# Editing a minibinder against GrpE

The target is protein GrpE from Planctomycetaceae.

Target sequence: MSEMEQPEGIQNQPEDNPIEEAEKETVDETPTIEEQLQTALAERDEAQDRFLRSQAELDNTRKRYQKELAQTRQYAAAPFIQSLLPALDNLKRAIDAAESADHVDELKQGVEMVAKQIVDIFSQHDVKAIDALGKPFDPNLHEALQQLPSDEHPPMTVMQELEQGFILNDRVVRPTKVIVSSGPTES

Starting binder: MRERKSIDDMTREELLEELKELYRILRETLRFWRRIGGGDGADAQERALEYFAEAASPWLRRYRRRRR

All structures and binding outcomes here are computed predictions, not measurements.

## L26D+L60A

In the starting design, our first parent, the binder's Leu26 rests on the target's Leu84, Ala87, Leu88 and Leu91, and its Leu60 on the target's Ile118, Val119 and Phe122. (Throughout, residues numbered above 68 belong to the target, the rest to the binder.)

Predicted binding is far weaker, and the mutant cannot be placed reliably on the target. Burying a charge and shrinking a leucine could each disrupt this hydrophobic face.

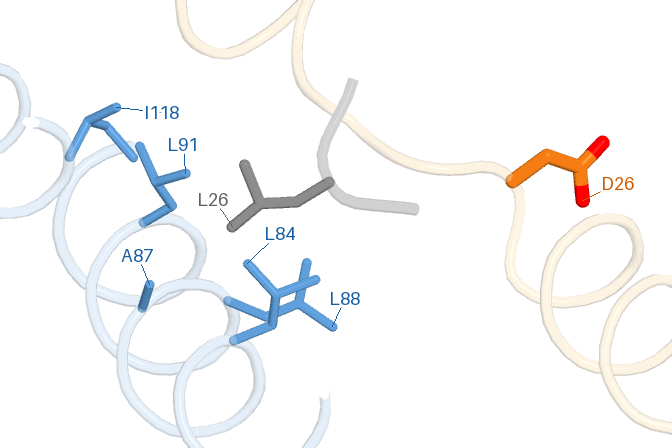
L26D, overlaid on the parent's pose near Leu84, Leu88 and Leu91, with the old side chain gray, the new one orange and target residues blue. Each close-up shows one of several predicted models, with close polar atoms joined by dashes; the discussion ignores those that don't recur across predictions.

## K20R+S57F

The binder's Lys20 touches Ile95 and forms a salt bridge with Glu99. Ser57, on its second helix, meets Phe166 and hydrogen-bonds to Arg174.

The pair is predicted to strengthen binding, and this mutant becomes the parent. Arg20 repeats the lysine's contacts, while Phe57 trades the hydrogen bond for packing against Phe122, Val127, Ala129, Gln164 and Phe166. Covering this largely nonpolar patch is the likelier source of the gain, though neither edit is tested alone.

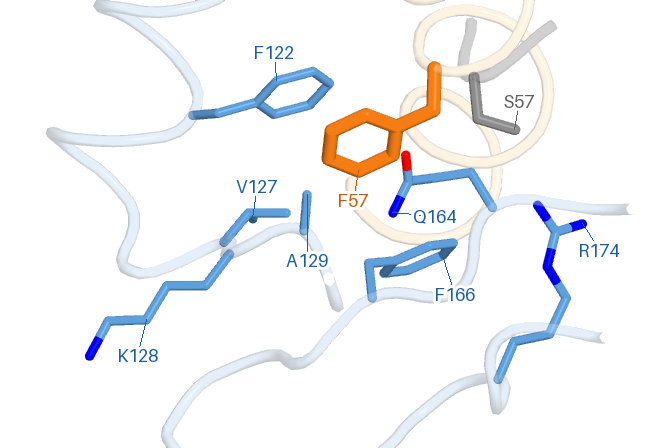
S57F beside the target's Phe122, Val127, Ala129 and Phe166.

## I7V+L26I+R31E+Q45D

The binder's Ile7 touches Lys108 and Val111, Leu26 lies against Ala87, Leu88 and Leu91, and Arg31 has no lasting partner. Gln45 sits on Ala78 and Pro79, hydrogen-bonding to the backbone of Phe80.

Predicted binding is stronger, so all four edits enter the parent. Val7 shifts to Glu112, Ile26 settles on Leu84 and Leu88, and Glu31 stays free. Asp45 hydrogen-bonds to the backbones of both Phe80 and Ile81. A carboxylate suits the exposed amides near a helix's start, which may contribute.

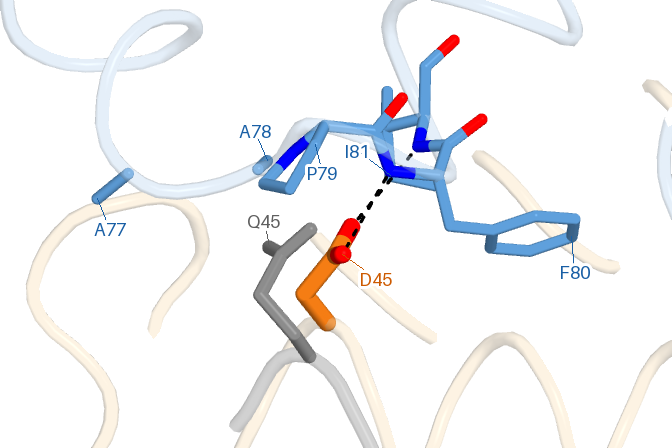
Q45D beside the target's Pro79, Phe80 and Ile81.

## Y23E+W33Y

On the binder's first helix, Tyr23 spans Leu88, Leu91, Lys92 and Ile95, while Trp33 covers Gln74, Tyr75, Ala78 and Ile81.

Predicted binding is about the same, and the parent stays. Glu23 keeps only Ile95, and Tyr33 loses Gln74. These aromatic contacts appear less important than their extent suggests.

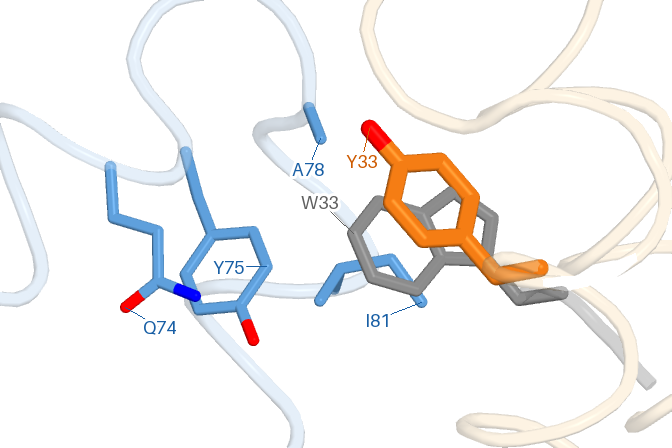
W33Y near the target's Gln74, Tyr75, Ala78 and Ile81.

## L16I+D45E

The binder's Leu16 leans on Ile95, and Asp45 holds the backbones of Phe80 and Ile81.

Neither edit is kept, as predicted binding hardly moves. Ile16 finds Ala98 and Leu107 instead, and the longer Glu45 retains the hydrogen bond to Phe80. The bond to Ile81 therefore seems dispensable.

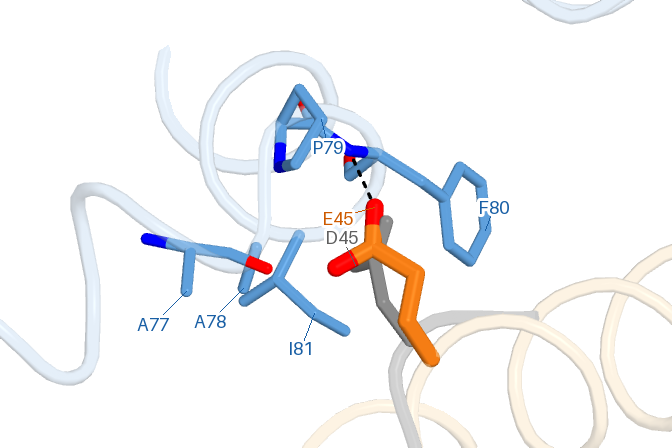
D45E next to the target's Pro79, Phe80 and Ile81.

## R20V+E54N

Both binder residues form salt bridges: Arg20 with Glu99, and Glu54 with Arg174. They also touch Ile95 and Phe166, respectively.

The mutant is level with the parent in predicted binding and is set aside. Both packing contacts survive, and Asn54 hydrogen-bonds to Arg174. The charge pairs probably add little, as is common where water competes for them.

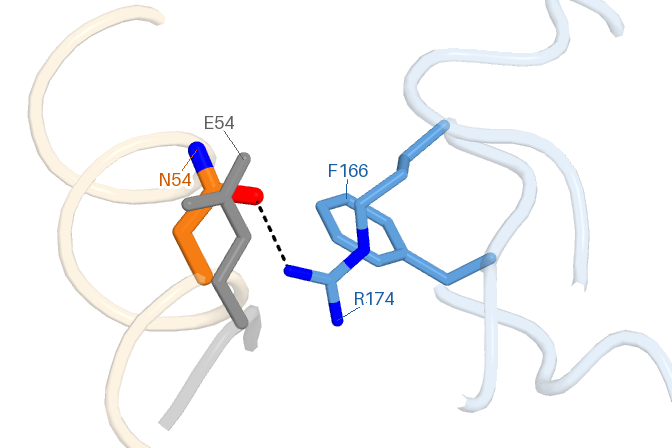
E54N with the target's Phe166 and Arg174.

## T29H+E50G

The binder's Thr29 nestles against Phe80 and Leu84. Glu50 pairs with Arg171 and touches Val173.

These edits are predicted to weaken binding sharply. His29 finds no stable partner, and Gly50 merely grazes Phe166. Histidine may fit poorly, while glycine removes the salt bridge and may loosen the second helix.

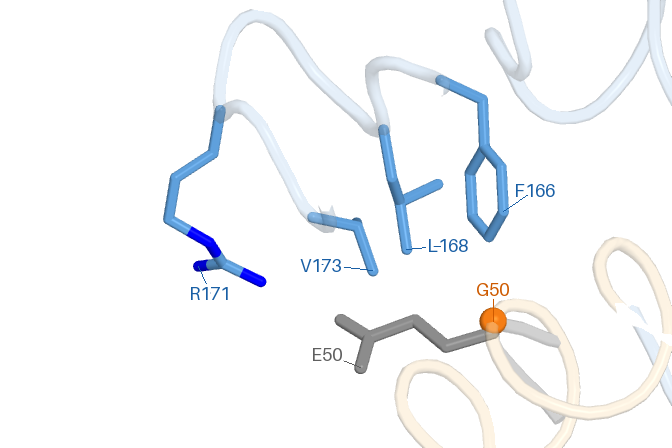
E50G near the target's Phe166, Arg171 and Val173.

## W33Y+I36G

The binder's Trp33, which lies over Gln74, Tyr75, Ala78 and Ile81, changes this time alongside Ile36, which has no regular target contact.

Predicted binding is essentially unchanged, leaving the parent in place. Tyr33 again keeps all but Gln74, and Gly36 stays clear of the target. A smaller ring seems sufficient here.

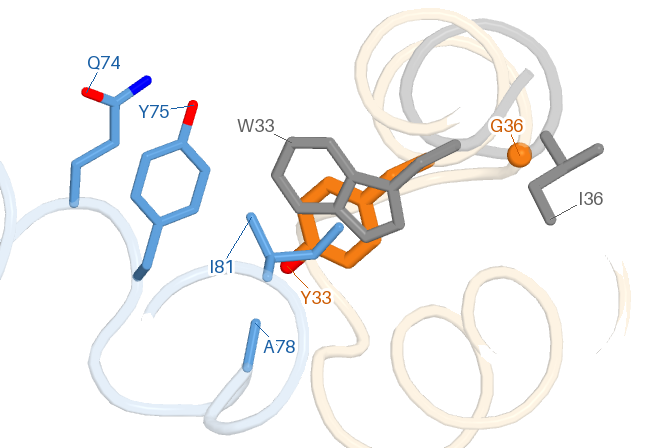
W33Y+I36G, with the target's Tyr75, Ala78 and Ile81.

## L19I+Y23A+D45G+E54D

The binder's Leu19 contacts Leu91, Ile95 and Val111, and Tyr23 stretches from Leu88 to Ile95. Asp45 grips the backbone at Phe80 and Ile81, and Glu54 pairs with Arg174.

Predicted binding is weaker. Ile19 keeps its contacts and adds Ala94, but Ala23 reaches only Leu91, and Gly45 loses the hydrogen bonds. Asp54 retains its salt bridge yet sits near the like-charged Glu163. Since an earlier mutant tolerated losing Tyr23, the missing backbone bonds and the repulsion are plausible causes.

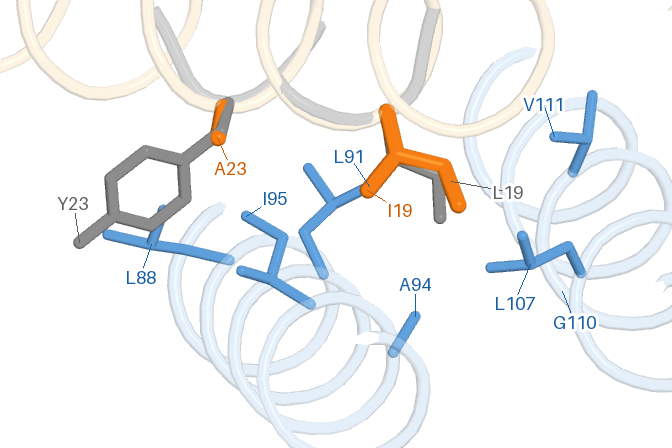
L19I+Y23A among the target's Leu88, Leu91, Ala94, Ile95 and Val111.

## W33N+G39E

The binder's Trp33 spreads from Gln74 to Ile81, while Gly39, in a loop, only brushes Gln74 and Ala77.

There is no appreciable change in predicted binding, so the parent remains. Asn33 touches just Ile81, and Glu39 skims Gln74. Position 33 apparently needs no ring at all.

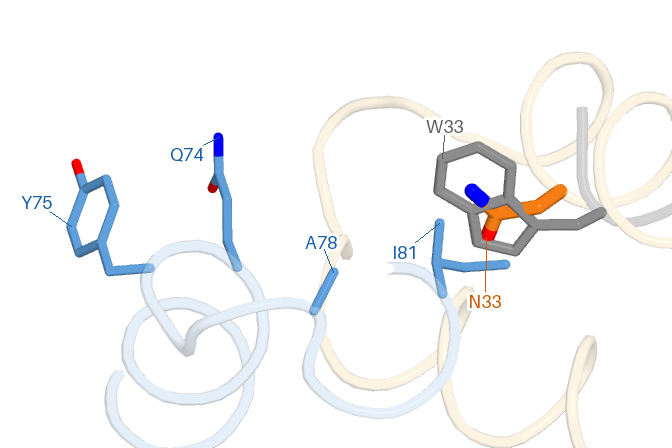
W33N near the target's Tyr75, Ala78 and Ile81.

## V7A+L22K+E50G+R61E

The binder's Val7 touches Glu112, and Leu22 fits among Leu91, Val114 and Ile118. Glu50 and Arg61 form salt bridges with Arg171 and Glu161, respectively.

Here predicted binding is much weaker. All four replacements make only glancing contact, and Thr29 leaves Phe80 and Leu84. Lys22 brings charge to a hydrophobic patch, and Glu61 turns an attraction into a potential repulsion. E50G has now featured in two large losses, though never alone.

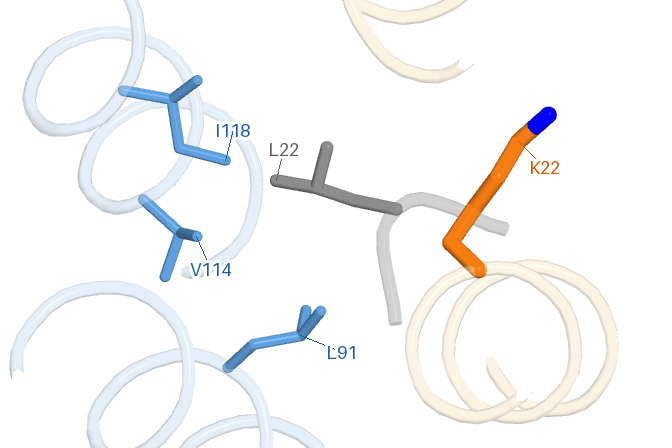
L22K facing the target's Leu91, Val114 and Ile118.

## L16V+L22I+D45E+L49Q

The binder's Leu16 meets Ile95, Leu22 meets Leu91, Val114 and Ile118, and Asp45 binds the backbone at Phe80 and Ile81. Leu49 sits among Phe80, Phe122, His125, Val127 and Leu168.

Predicted binding holds roughly steady, and the parent is retained. Val16 moves to Leu107, Ile22 keeps Leu91 and Val114, and Glu45 still bonds to Phe80. Gln49 retains only Phe80 and Leu168, and Thr29 loses its packing. The contacts do not explain why this costs so little.

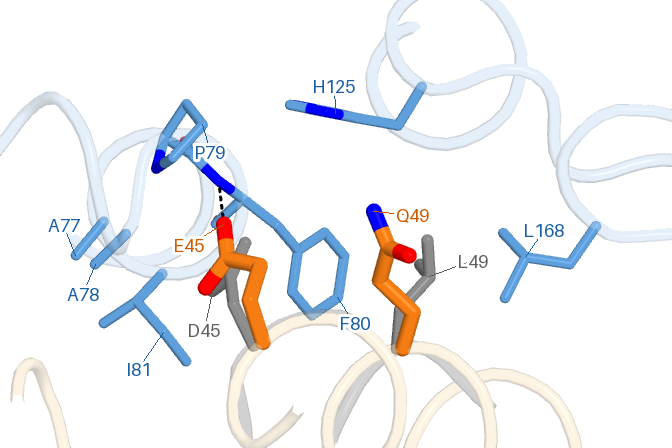
D45E+L49Q with the target's Phe80, Ile81, His125 and Leu168.

## D40N+F52W

The binder's loop residue Asp40 has no persistent partner, whereas Phe52 is surrounded by Phe80, Leu84, Ile118 and Phe122.

The edits are predicted to weaken binding. Asn40 remains unengaged. Trp52 keeps the old contacts and adds Ile121, but the binder's Leu49 loses Phe122. The larger ring may crowd a site that phenylalanine already fills.

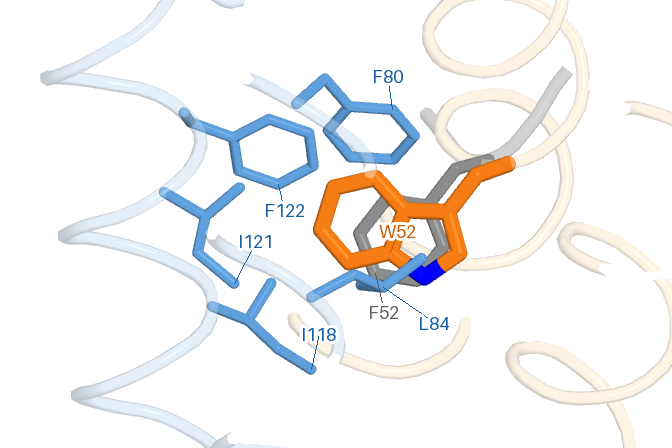
F52W among the target's Phe80, Leu84, Ile118, Ile121 and Phe122.

## L15M+E46T+A56V+F57Y

The binder's Leu15 lies on Leu107, Lys108 and Val111, and Glu46 touches Leu168 and pairs with Arg171. Ala56 and Phe57 both meet Phe122, with Phe57 also reaching Val127, Ala129 and Phe166.

This mutant's predicted binding is far weaker. Met15 swaps Val111 for Val104, Thr46 loses the salt bridge, Val56 adds Ile118, and Tyr57 gives up Val127 and Ala129 while gaining Gln164. Extra bulk and a hydroxyl may suit the Phe122 patch poorly, but the lost charge pair could matter too.

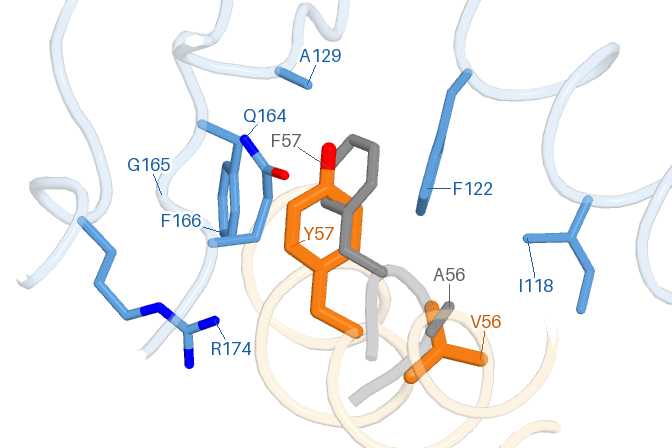
F57Y+A56V near the target's Ile118, Phe122, Ala129 and Phe166.

## L15V+R20N+G39Q+A53F

The binder's Leu15 contacts Leu107, Lys108 and Val111, and Arg20 contacts Ile95 and Glu99. Gly39 skirts Gln74 and Ala77, and Ala53 tucks against Phe122 and Phe166.

Together, the edits are predicted to weaken binding greatly. Val15 loses Lys108, Asn20 scarcely reaches Ile95, and Gln39 has no steady contact. Phe53 adds Phe80 and Val127, yet the binder's Leu22 loses Ile118 and Thr29 loses its packing. A ring in alanine's space may wedge the surfaces apart.

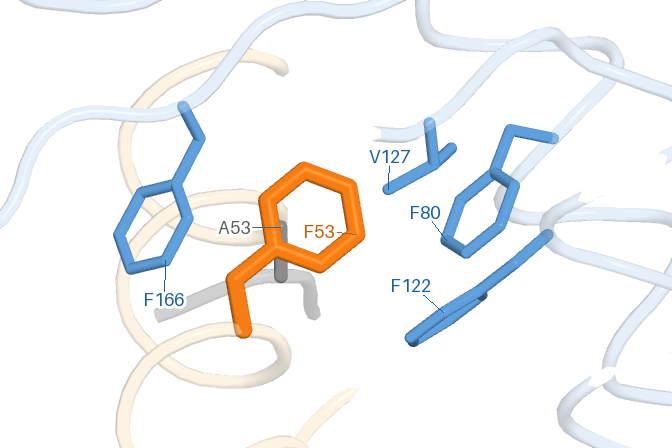
A53F among the target's Phe80, Phe122, Val127 and Phe166.

## What the predictions favor

The best design carries I7V+K20R+L26I+R31E+Q45D+S57F. Its predicted binding is stronger than the starting binder's, and its interface is modelled with confidence.

Final binder: MRERKSVDDMTREELLEELRELYRIIRETLEFWRRIGGGDGADADERALEYFAEAAFPWLRRYRRRRR

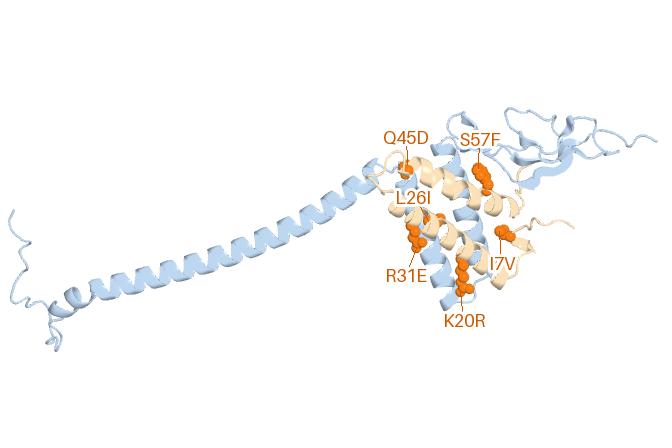
The final complex, with the target pale blue, the binder pale orange and side chains changed from the start as orange spheres.

Because edits came in groups, preferences at single positions are inferences. The predictions favor aliphatic side chains at binder positions 15, 19, 22, 26 and 60, against the target's hydrophobic face of Leu84, Leu88, Leu91, Val111 and Ile118. Around the target's Phe122, they favor phenylalanine at binder positions 52 and 57, with small alanines at 53 and 56.

Among polar contacts, they favor aspartate or glutamate at binder position 45 for the target's Phe80 backbone, and glutamates at 46 and 50 facing its Arg171. Binder positions 16, 20, 23 and 33 appear more forgiving.

They disfavor charge at binder positions 22 and 26, glycine at 45 and 50, and extra bulk around the target's Phe80 and Phe122, even when it adds contacts.